Interviewer: A phenylalanine stands out on one helix of our target, a bacterial antibiotic biosynthesis monooxygenase, with glutamates close by on either side. An 89-residue minibinder is modelled against this site.

Target: MSHAGFARLPEPPYFAVVFSSQRTPGDRGYDEMSSRMAELAMTQPGYLGAESARDQQGFGITVSYWDSLDAIKQWKRHSEHRIAQEFGIAEWYQHYELRIAEVKYAYGKRQG

Starting binder: DRAAREADARAGRKLERVHNLLKRLYAARPGTPRFARLVRQVSRALRRLQAANARNRRAGTPLGRDPHFTTAINLLAFFFRRRIERARQ

A model of the two together, with the target as the first chain:
């Protein structure tokens, strides 16, 4: 039984890239491009998973999980990702913050 | 083979040129001669890149077969259209 929205992650440690953003209003194409970037990220060495949510006012948080800082660095250098970030920031976001953190401990309640 | 690698290298350089020109277009002020010039430069470079990719796809080169390379081209084209549309508003 799948758990929609939750990443399946290994035992820590691993790294999280936290992208918080406020969308611009009415920009079509965002969902398609964000889906393509998610698909591309899944193919990258060191990718572990991602979790994302966005409210009706356009504020959202996406967390991607990686096995190393080097993996994050290589993903940042990927040409499709660079293009989407460089121009997408200008088109899609009024405000954004990106934070990189090491996850040292994790626990939770799983349904199932 | 060497011919396929050389064709792919040329397409890669064309993609880089479009990328750099588009960055400049995004930074340029609409309504200026520089903005108009950059629109023409991006348009021309993008057409050349698309043509090169089409040839490489027909020839079956590694980049021509790579859907990620085509996606990168489509992303550049999409953002080019967005920049033009915003400049008209």
């Amino acid at each position: 039984m799948s758990h929609a929205g939750f990443a399946r992650l290994p035992e820590p440690p691993y790294f999280a890239v936290v992208f918080s953003s406020q969308r611009t209003p009415g920009d079509r194409g965002y969902d398609e491009m964000s889906s393509r970037m998610a698909e591309l990220a899944m193919t990258q060495p060191g990718y572990l998973g991602a979790e994302s949510a966005r409210d009706q006012q356009g504020f959202g948080i996406t967390v991607s999980y990686w096995d190393s800082l080097d993996a994050i660095k290589q993903w940042k250098r990927h040409s499709e990702h660079r293009i989407a970030q460089e121009f997408g920031i200008a088109e899609w976001y009024q405000h954004y913050e990106l934070r990189i953190a090491e996850v040292k401990y994790a626990y939770g309640k799983r349904q199932g | 083979d060497r011919a396929a690698r050389e064709a792919d290298a040329r397409a890669g350089r064309k993609l880089e040129r479009v990328h750099n020109l588009l960055k400049r277009l995004y930074a340029a002020r609409p309504g200026t001669p520089r903005f108009a010039r950059l629109v023409r430069q991006v348009s021309r470079a993008l057409r050349r890149l698309q043509a090169a990719n089409a040839r490489n796809r027909r020839a079956g080169t590694p980049l021509g077969r790579d859907p990620h390379f085509t996606t990168a081209i489509n992303l550049l084209a999409f953002f080019f259209r967005r920049r033009i549309e915003r400049a008209r508003q």

How are mutations judged?

Designer: All structures and outcomes are computed rather than measured, with each mutation's effect inferred from the predicted interface. Each trial is compared with the reference, the best design so far, initially the starting binder.

Interviewer: What does valine in place of the binder's Phe79 do?

Designer: It is predicted to weaken binding greatly. Phe79, on the binder's third helix, nestles among the target's Ile83, Ala84, Phe87, Gly88, Glu91 and Trp92. With valine, the model finds no dependable placement for the binder. A short, branched side chain probably leaves much of that hollow empty.

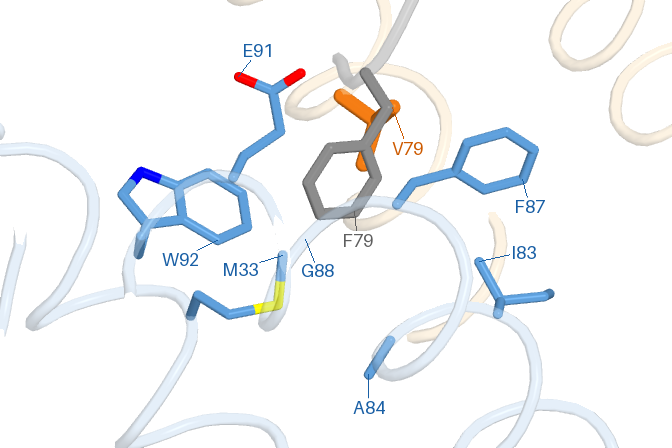
Valine in place of binder Phe79, with the old side chain gray, the new one orange and target residues, including Ile83, Phe87 and Trp92, blue. Here and below, any dashes link polar atoms that lie close in one sampled model; a bond that most other predictions lack is treated as absent in the text.

Interviewer: And leucine in place of Phe79?

Designer: Predicted affinity is again far lower, and the arrangement of the complex is uncertain. Leucine reaches farther than valine but lacks the broad, flat ring, which suggests that hydrophobicity alone is insufficient here.

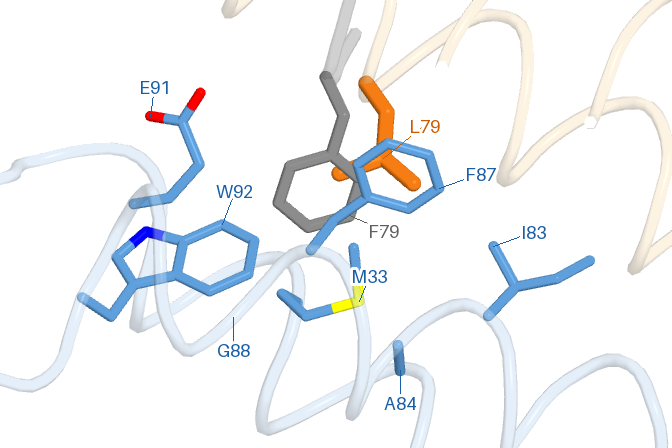
Leucine in place of binder Phe79, with target Ile83, Phe87 and Trp92.

Interviewer: On the binder's first helix, what about phenylalanine in place of Leu22?

Designer: The modelled interaction gets weaker. Leucine rests against the target's Phe87, whereas the variant cannot be positioned reliably. Aromatic rings can pair well, but this spot may lack room for another.

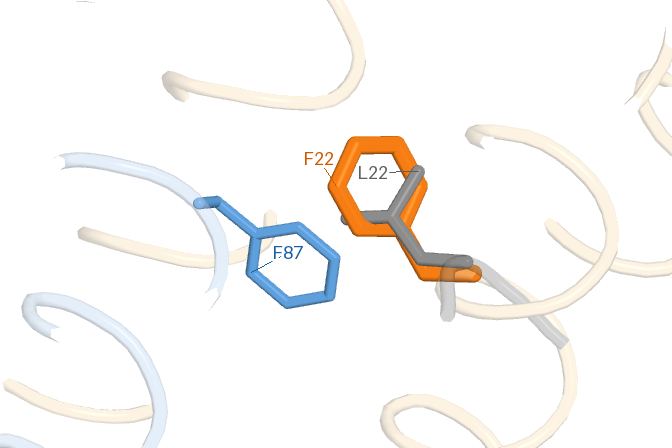
Phenylalanine in place of binder Leu22, beside target Phe87.

Interviewer: A turn along, what happens with phenylalanine in place of Tyr26?

Designer: That design is less likely to bind, by the model. Tyrosine lies against the target's Phe87, Ala90 and Glu91, and hydrogen bonds to Glu91. The variant's contacts are uncertain, but only the hydroxyl has been removed, so that hydrogen bond probably matters.

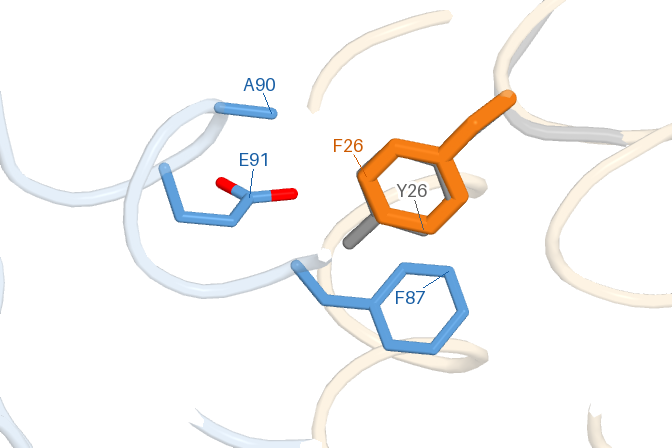
Phenylalanine in place of binder Tyr26, overlaid on the reference pose with target Phe87, Ala90 and Glu91.

Interviewer: Back on the third helix, how does phenylalanine in place of Arg86 fare?

Designer: The modelled interface deteriorates. The arginine lies along the target's Glu91 and forms a salt bridge with it. A neutral ring cannot supply that charge pairing, which may be why no convincing complex emerges.

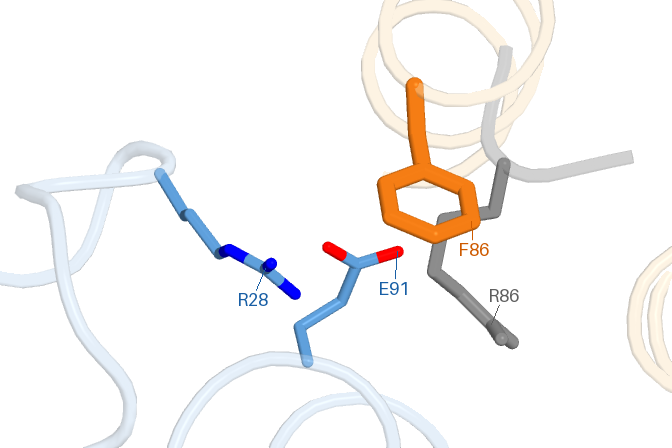
Phenylalanine in place of binder Arg86, with target Arg28 and Glu91.

Interviewer: What about tyrosine in place of the binder's Phe79?

Designer: It is predicted to weaken binding, though less severely than valine or leucine. The ring still meets the target's Phe87, Gly88, Glu91 and Trp92, adding contact with Met33 and a hydrogen bond to Trp92, but it leaves Ile83 and Ala84. Accommodating the hydroxyl seems to cost more in fit than the new bond returns.

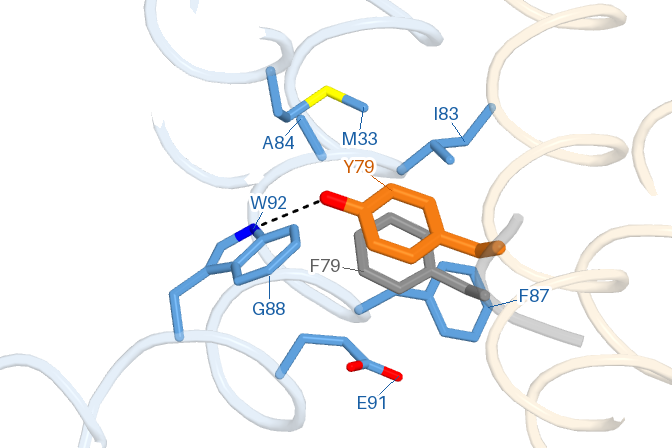
Tyrosine in place of binder Phe79, with target Met33, Ile83, Ala84 and Trp92.

Interviewer: And lysine in place of the binder's Arg82?

Designer: Predicted affinity is about the same, so arginine stays. Its packing and salt bridge with the target's Glu91 give way to glancing contact with target Arg28 and Glu91, and the binder's Arg86 also stops packing against Glu91. The bridge from position 82 appears dispensable, at least while a positive charge remains there.

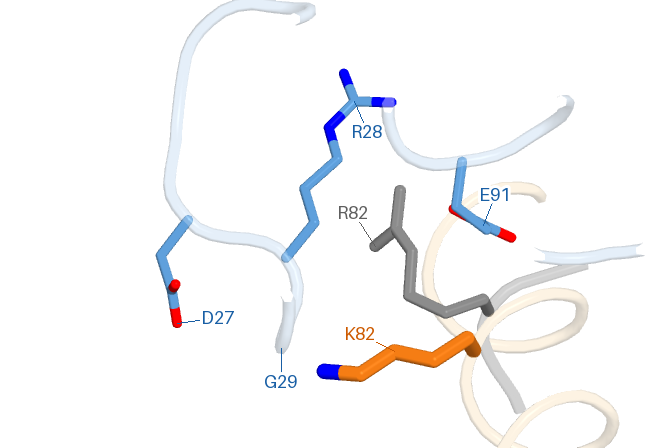
Lysine in place of binder Arg82, with target Asp27, Arg28 and Glu91.

Interviewer: Next door, what does tryptophan in place of Arg83 do?

Designer: The modelled interaction gets weaker. The arginine only grazes the target's Glu91, and the variant has no trustworthy bound arrangement, so the contacts don't explain this result.

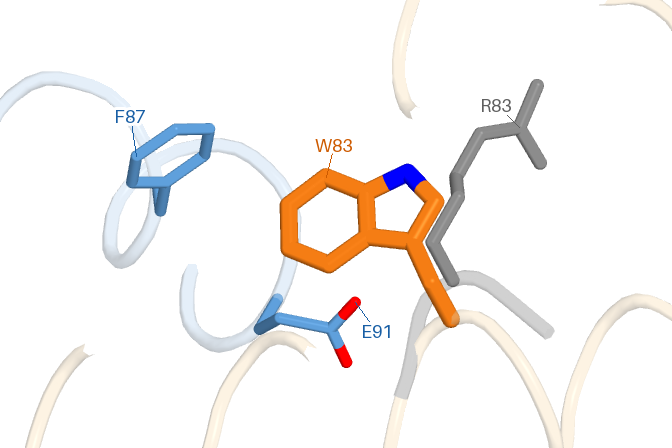
Tryptophan in place of binder Arg83, with target Phe87 and Glu91.

Interviewer: How about leucine in place of the binder's Arg86?

Designer: Predicted affinity is lower, and the binder's placement becomes doubtful. Both aromatic and aliphatic replacements fall short, which points to the value of a positive charge facing the target's Glu91.

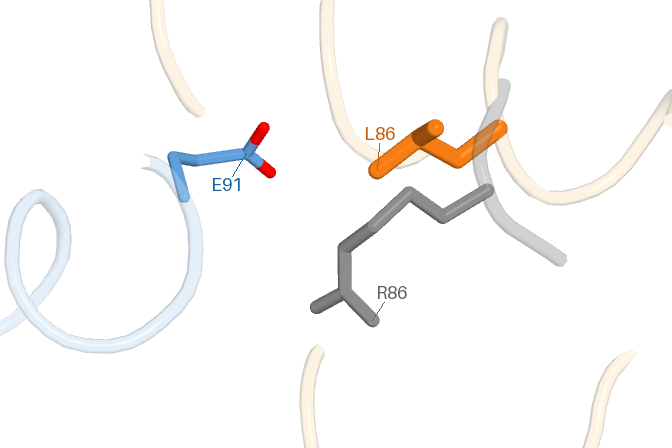
Leucine in place of binder Arg86, beside target Glu91.

Interviewer: And leucine in place of the binder's Tyr26?

Designer: By the model, this variant is less likely to bind, and it settles into no clear position. Leucine has neither the ring that lies against the target's Phe87 nor a hydroxyl to offer Glu91. That fits with tyrosine suiting a spot where nonpolar surface meets an acidic group.

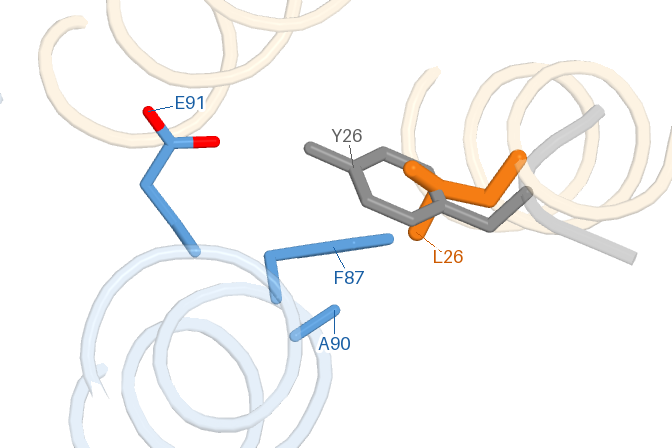
Leucine in place of binder Tyr26, with target Phe87, Ala90 and Glu91.

Interviewer: What comes of asparagine in place of Ala72, on the binder's third helix?

Designer: The modelled interaction is essentially unchanged. Alanine just brushes the target's Glu80 and Ile83, while asparagine packs against Ile83 and hydrogen bonds to Ser79. The binder's Thr71 also gains packing and a hydrogen bond with target Arg36. These bonds may only repay the cost of stripping water from polar groups. Alanine is retained.

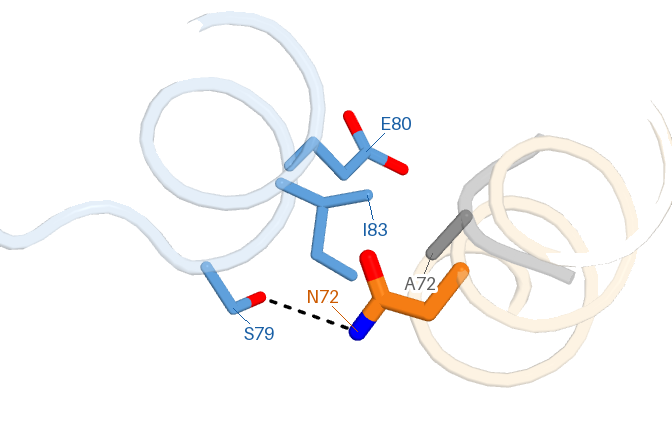
Asparagine in place of binder Ala72, with target Ser79, Glu80 and Ile83.

Interviewer: What about tryptophan in place of the neighbouring Thr71?

Designer: Predicted affinity holds roughly level, and the mutation is not kept. Threonine touches the target's Glu80, and tryptophan extends that contact to Arg36 and Leu40. There seems to be room for bulk, but covering more surface brings no evident benefit.

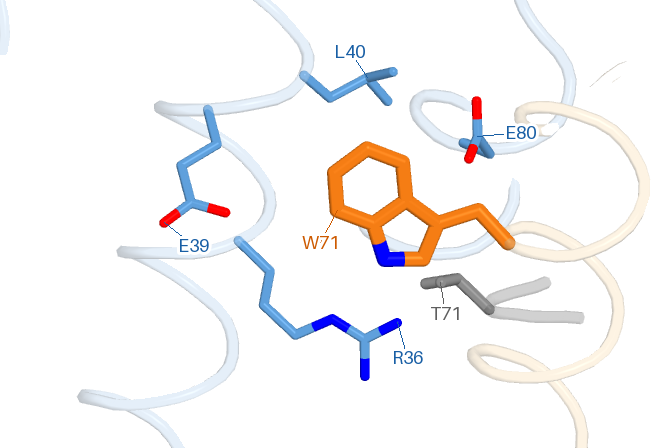
Tryptophan in place of binder Thr71, with target Arg36, Leu40 and Glu80.

Interviewer: On the first helix, what does leucine in place of His19 do?

Designer: It leaves predicted binding about where it was, so the starting binder remains the reference. Histidine hydrogen bonds to the target's Glu86 and leans on Phe87. Leucine merely skims target Arg82, Ile83 and Phe87, but a salt bridge appears between binder Glu16 and target Arg82, perhaps offsetting the loss.

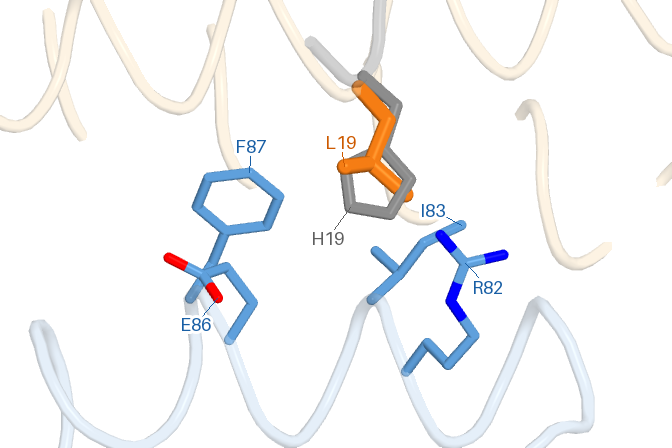
Leucine in place of binder His19, with target Arg82, Ile83, Glu86 and Phe87.

Interviewer: And phenylalanine in place of the binder's Ala72?

Designer: The modelled interface deteriorates. Alanine sits near the target's Glu80 and Ile83, and with the ring there, the model cannot place the binder with confidence. Since asparagine is tolerated, the space may admit a modest side chain but be crowded by a large one.

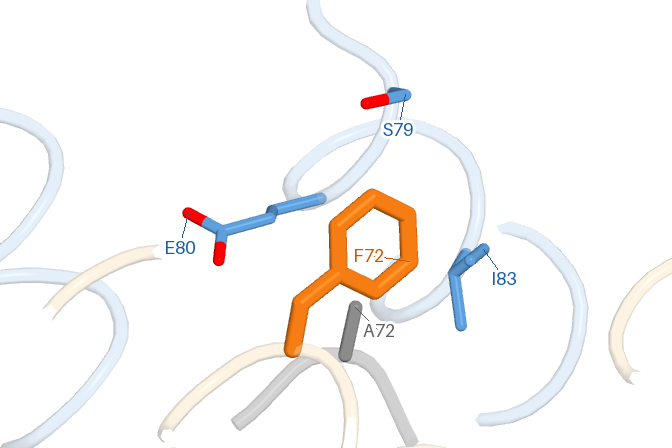
Phenylalanine in place of binder Ala72, with target Ser79, Glu80 and Ile83.

Interviewer: What happens with phenylalanine in place of the binder's His19?

Designer: It is predicted to strengthen binding, and this design becomes the reference. Histidine's hydrogen bond is gone, but the new ring packs across the target's Arg82, Ile83, Glu86 and Phe87. Binder Glu16 again pairs with target Arg82. Because leucine brings that same bridge without a net gain, the ring's fuller packing is the likelier explanation.

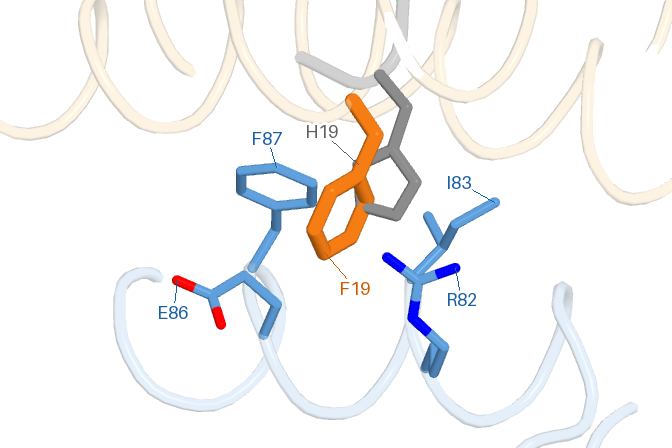
Phenylalanine in place of binder His19, with target Arg82, Ile83, Glu86 and Phe87.

Interviewer: With Phe19 carried forward, what does asparagine in place of the binder's Thr71 do?

Designer: The modelled interaction gets much stronger, making this the new reference. Asparagine rests on the target's Glu80, as threonine does. The new contacts are nearby, where binder Ala72 meets target Ser79 and binder Leu75 meets target Arg36. The third helix may sit more snugly, though the contacts don't fully account for so large a gain.

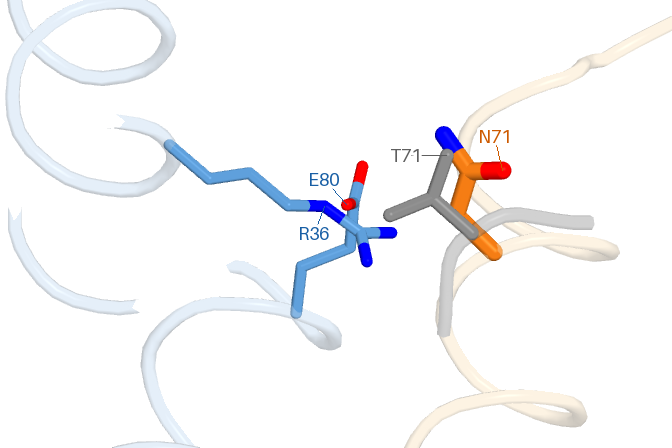
Asparagine in place of binder Thr71, with target Arg36 and Glu80.

Interviewer: In that binder, how does glutamate in place of Phe19 fare?

Designer: Predicted affinity is far lower, so Phe19 stays. Glutamate still touches the target's Phe87 and forms a salt bridge with its Arg82, while binder Lys23 gains one with target Glu86. However, the ring's broad packing and binder Glu16's bridge are lost, and the new negative charge sits close to target Glu86. Those losses and the repulsion probably outweigh the new pairings.

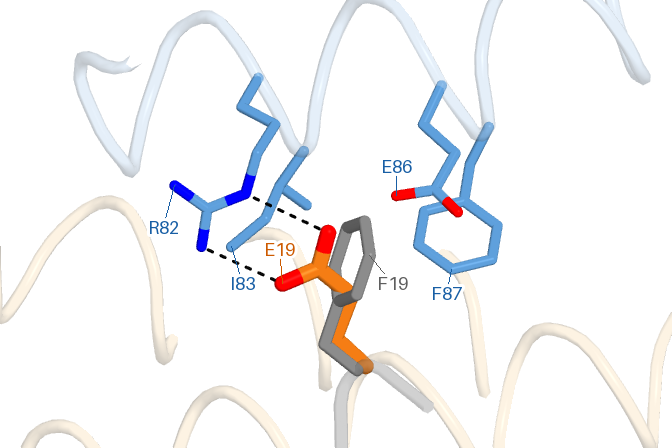
Glutamate in place of binder Phe19, with target Arg82, Ile83, Glu86 and Phe87.

Interviewer: What about phenylalanine in place of Leu76, on the binder's third helix?

Designer: It is predicted to weaken binding, and leucine is kept. Either side chain contacts the target's Ile83. Around it, binder Leu75 picks up target Ile83 and binder Phe79 picks up target Met33, but binder Ala72 parts from target Ser79. The larger ring may nudge the helix out of its better seating.

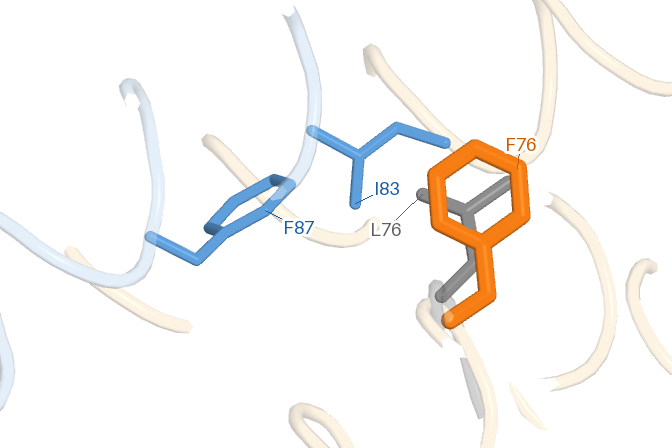
Phenylalanine in place of binder Leu76, with target Ile83 and Phe87.

Interviewer: Which design comes out best overall?

Designer: The one with phenylalanine in place of His19 and asparagine in place of Thr71. Its predicted affinity is far higher than the starting binder's, and its interface is modelled with confidence.

Its sequence is: DRAAREADARAGRKLERVFNLLKRLYAARPGTPRFARLVRQVSRALRRLQAANARNRRAGTPLGRDPHFTNAINLLAFFFRRRIERARQ

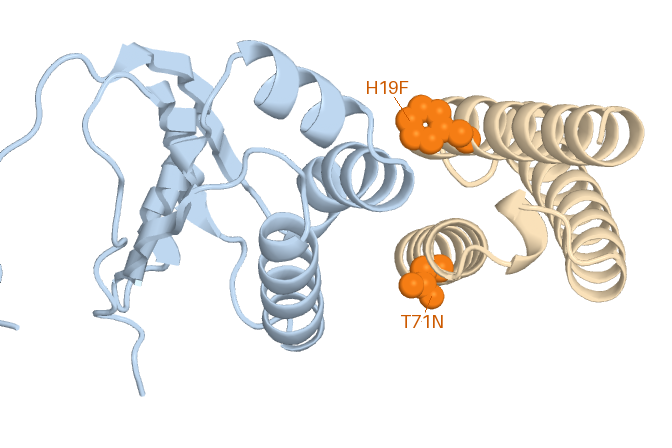
The whole final complex, with the target pale blue, the binder pale orange and the changed side chains, Phe19 and Asn71, as orange spheres.

Interviewer: So what does this target want from a binder?

Designer: The predictions favor closely fitted nonpolar side chains around the target's Ile83, Phe87 and Trp92. On the binder, that means phenylalanine at 79 to fill the hollow, phenylalanine at 19 to lie across the target helix, and leucines at 22 and 76. Binder Leu75 and Phe78 extend the packing to target Met33, though neither is varied here.

At the edge of that patch, they favor polar partners for the target's Glu91: a hydrogen bond from binder Tyr26 and a salt bridge from binder Arg86. Binder position 82 accepts arginine or lysine. Near the target's Glu80, they favor asparagine at binder position 71, with a small or modest side chain at 72.

Interviewer: And what should a binder avoid?

Designer: By the predictions, it should avoid shrinking Phe79 or giving it a hydroxyl, putting bulky rings at 22, 72, 76 or 83, trading Tyr26 or Arg86 for purely nonpolar residues, and placing a negative charge at 19. Extra contacts alone are an unreliable guide, since the predictions favor side chains whose size, shape and charge suit the surface they face.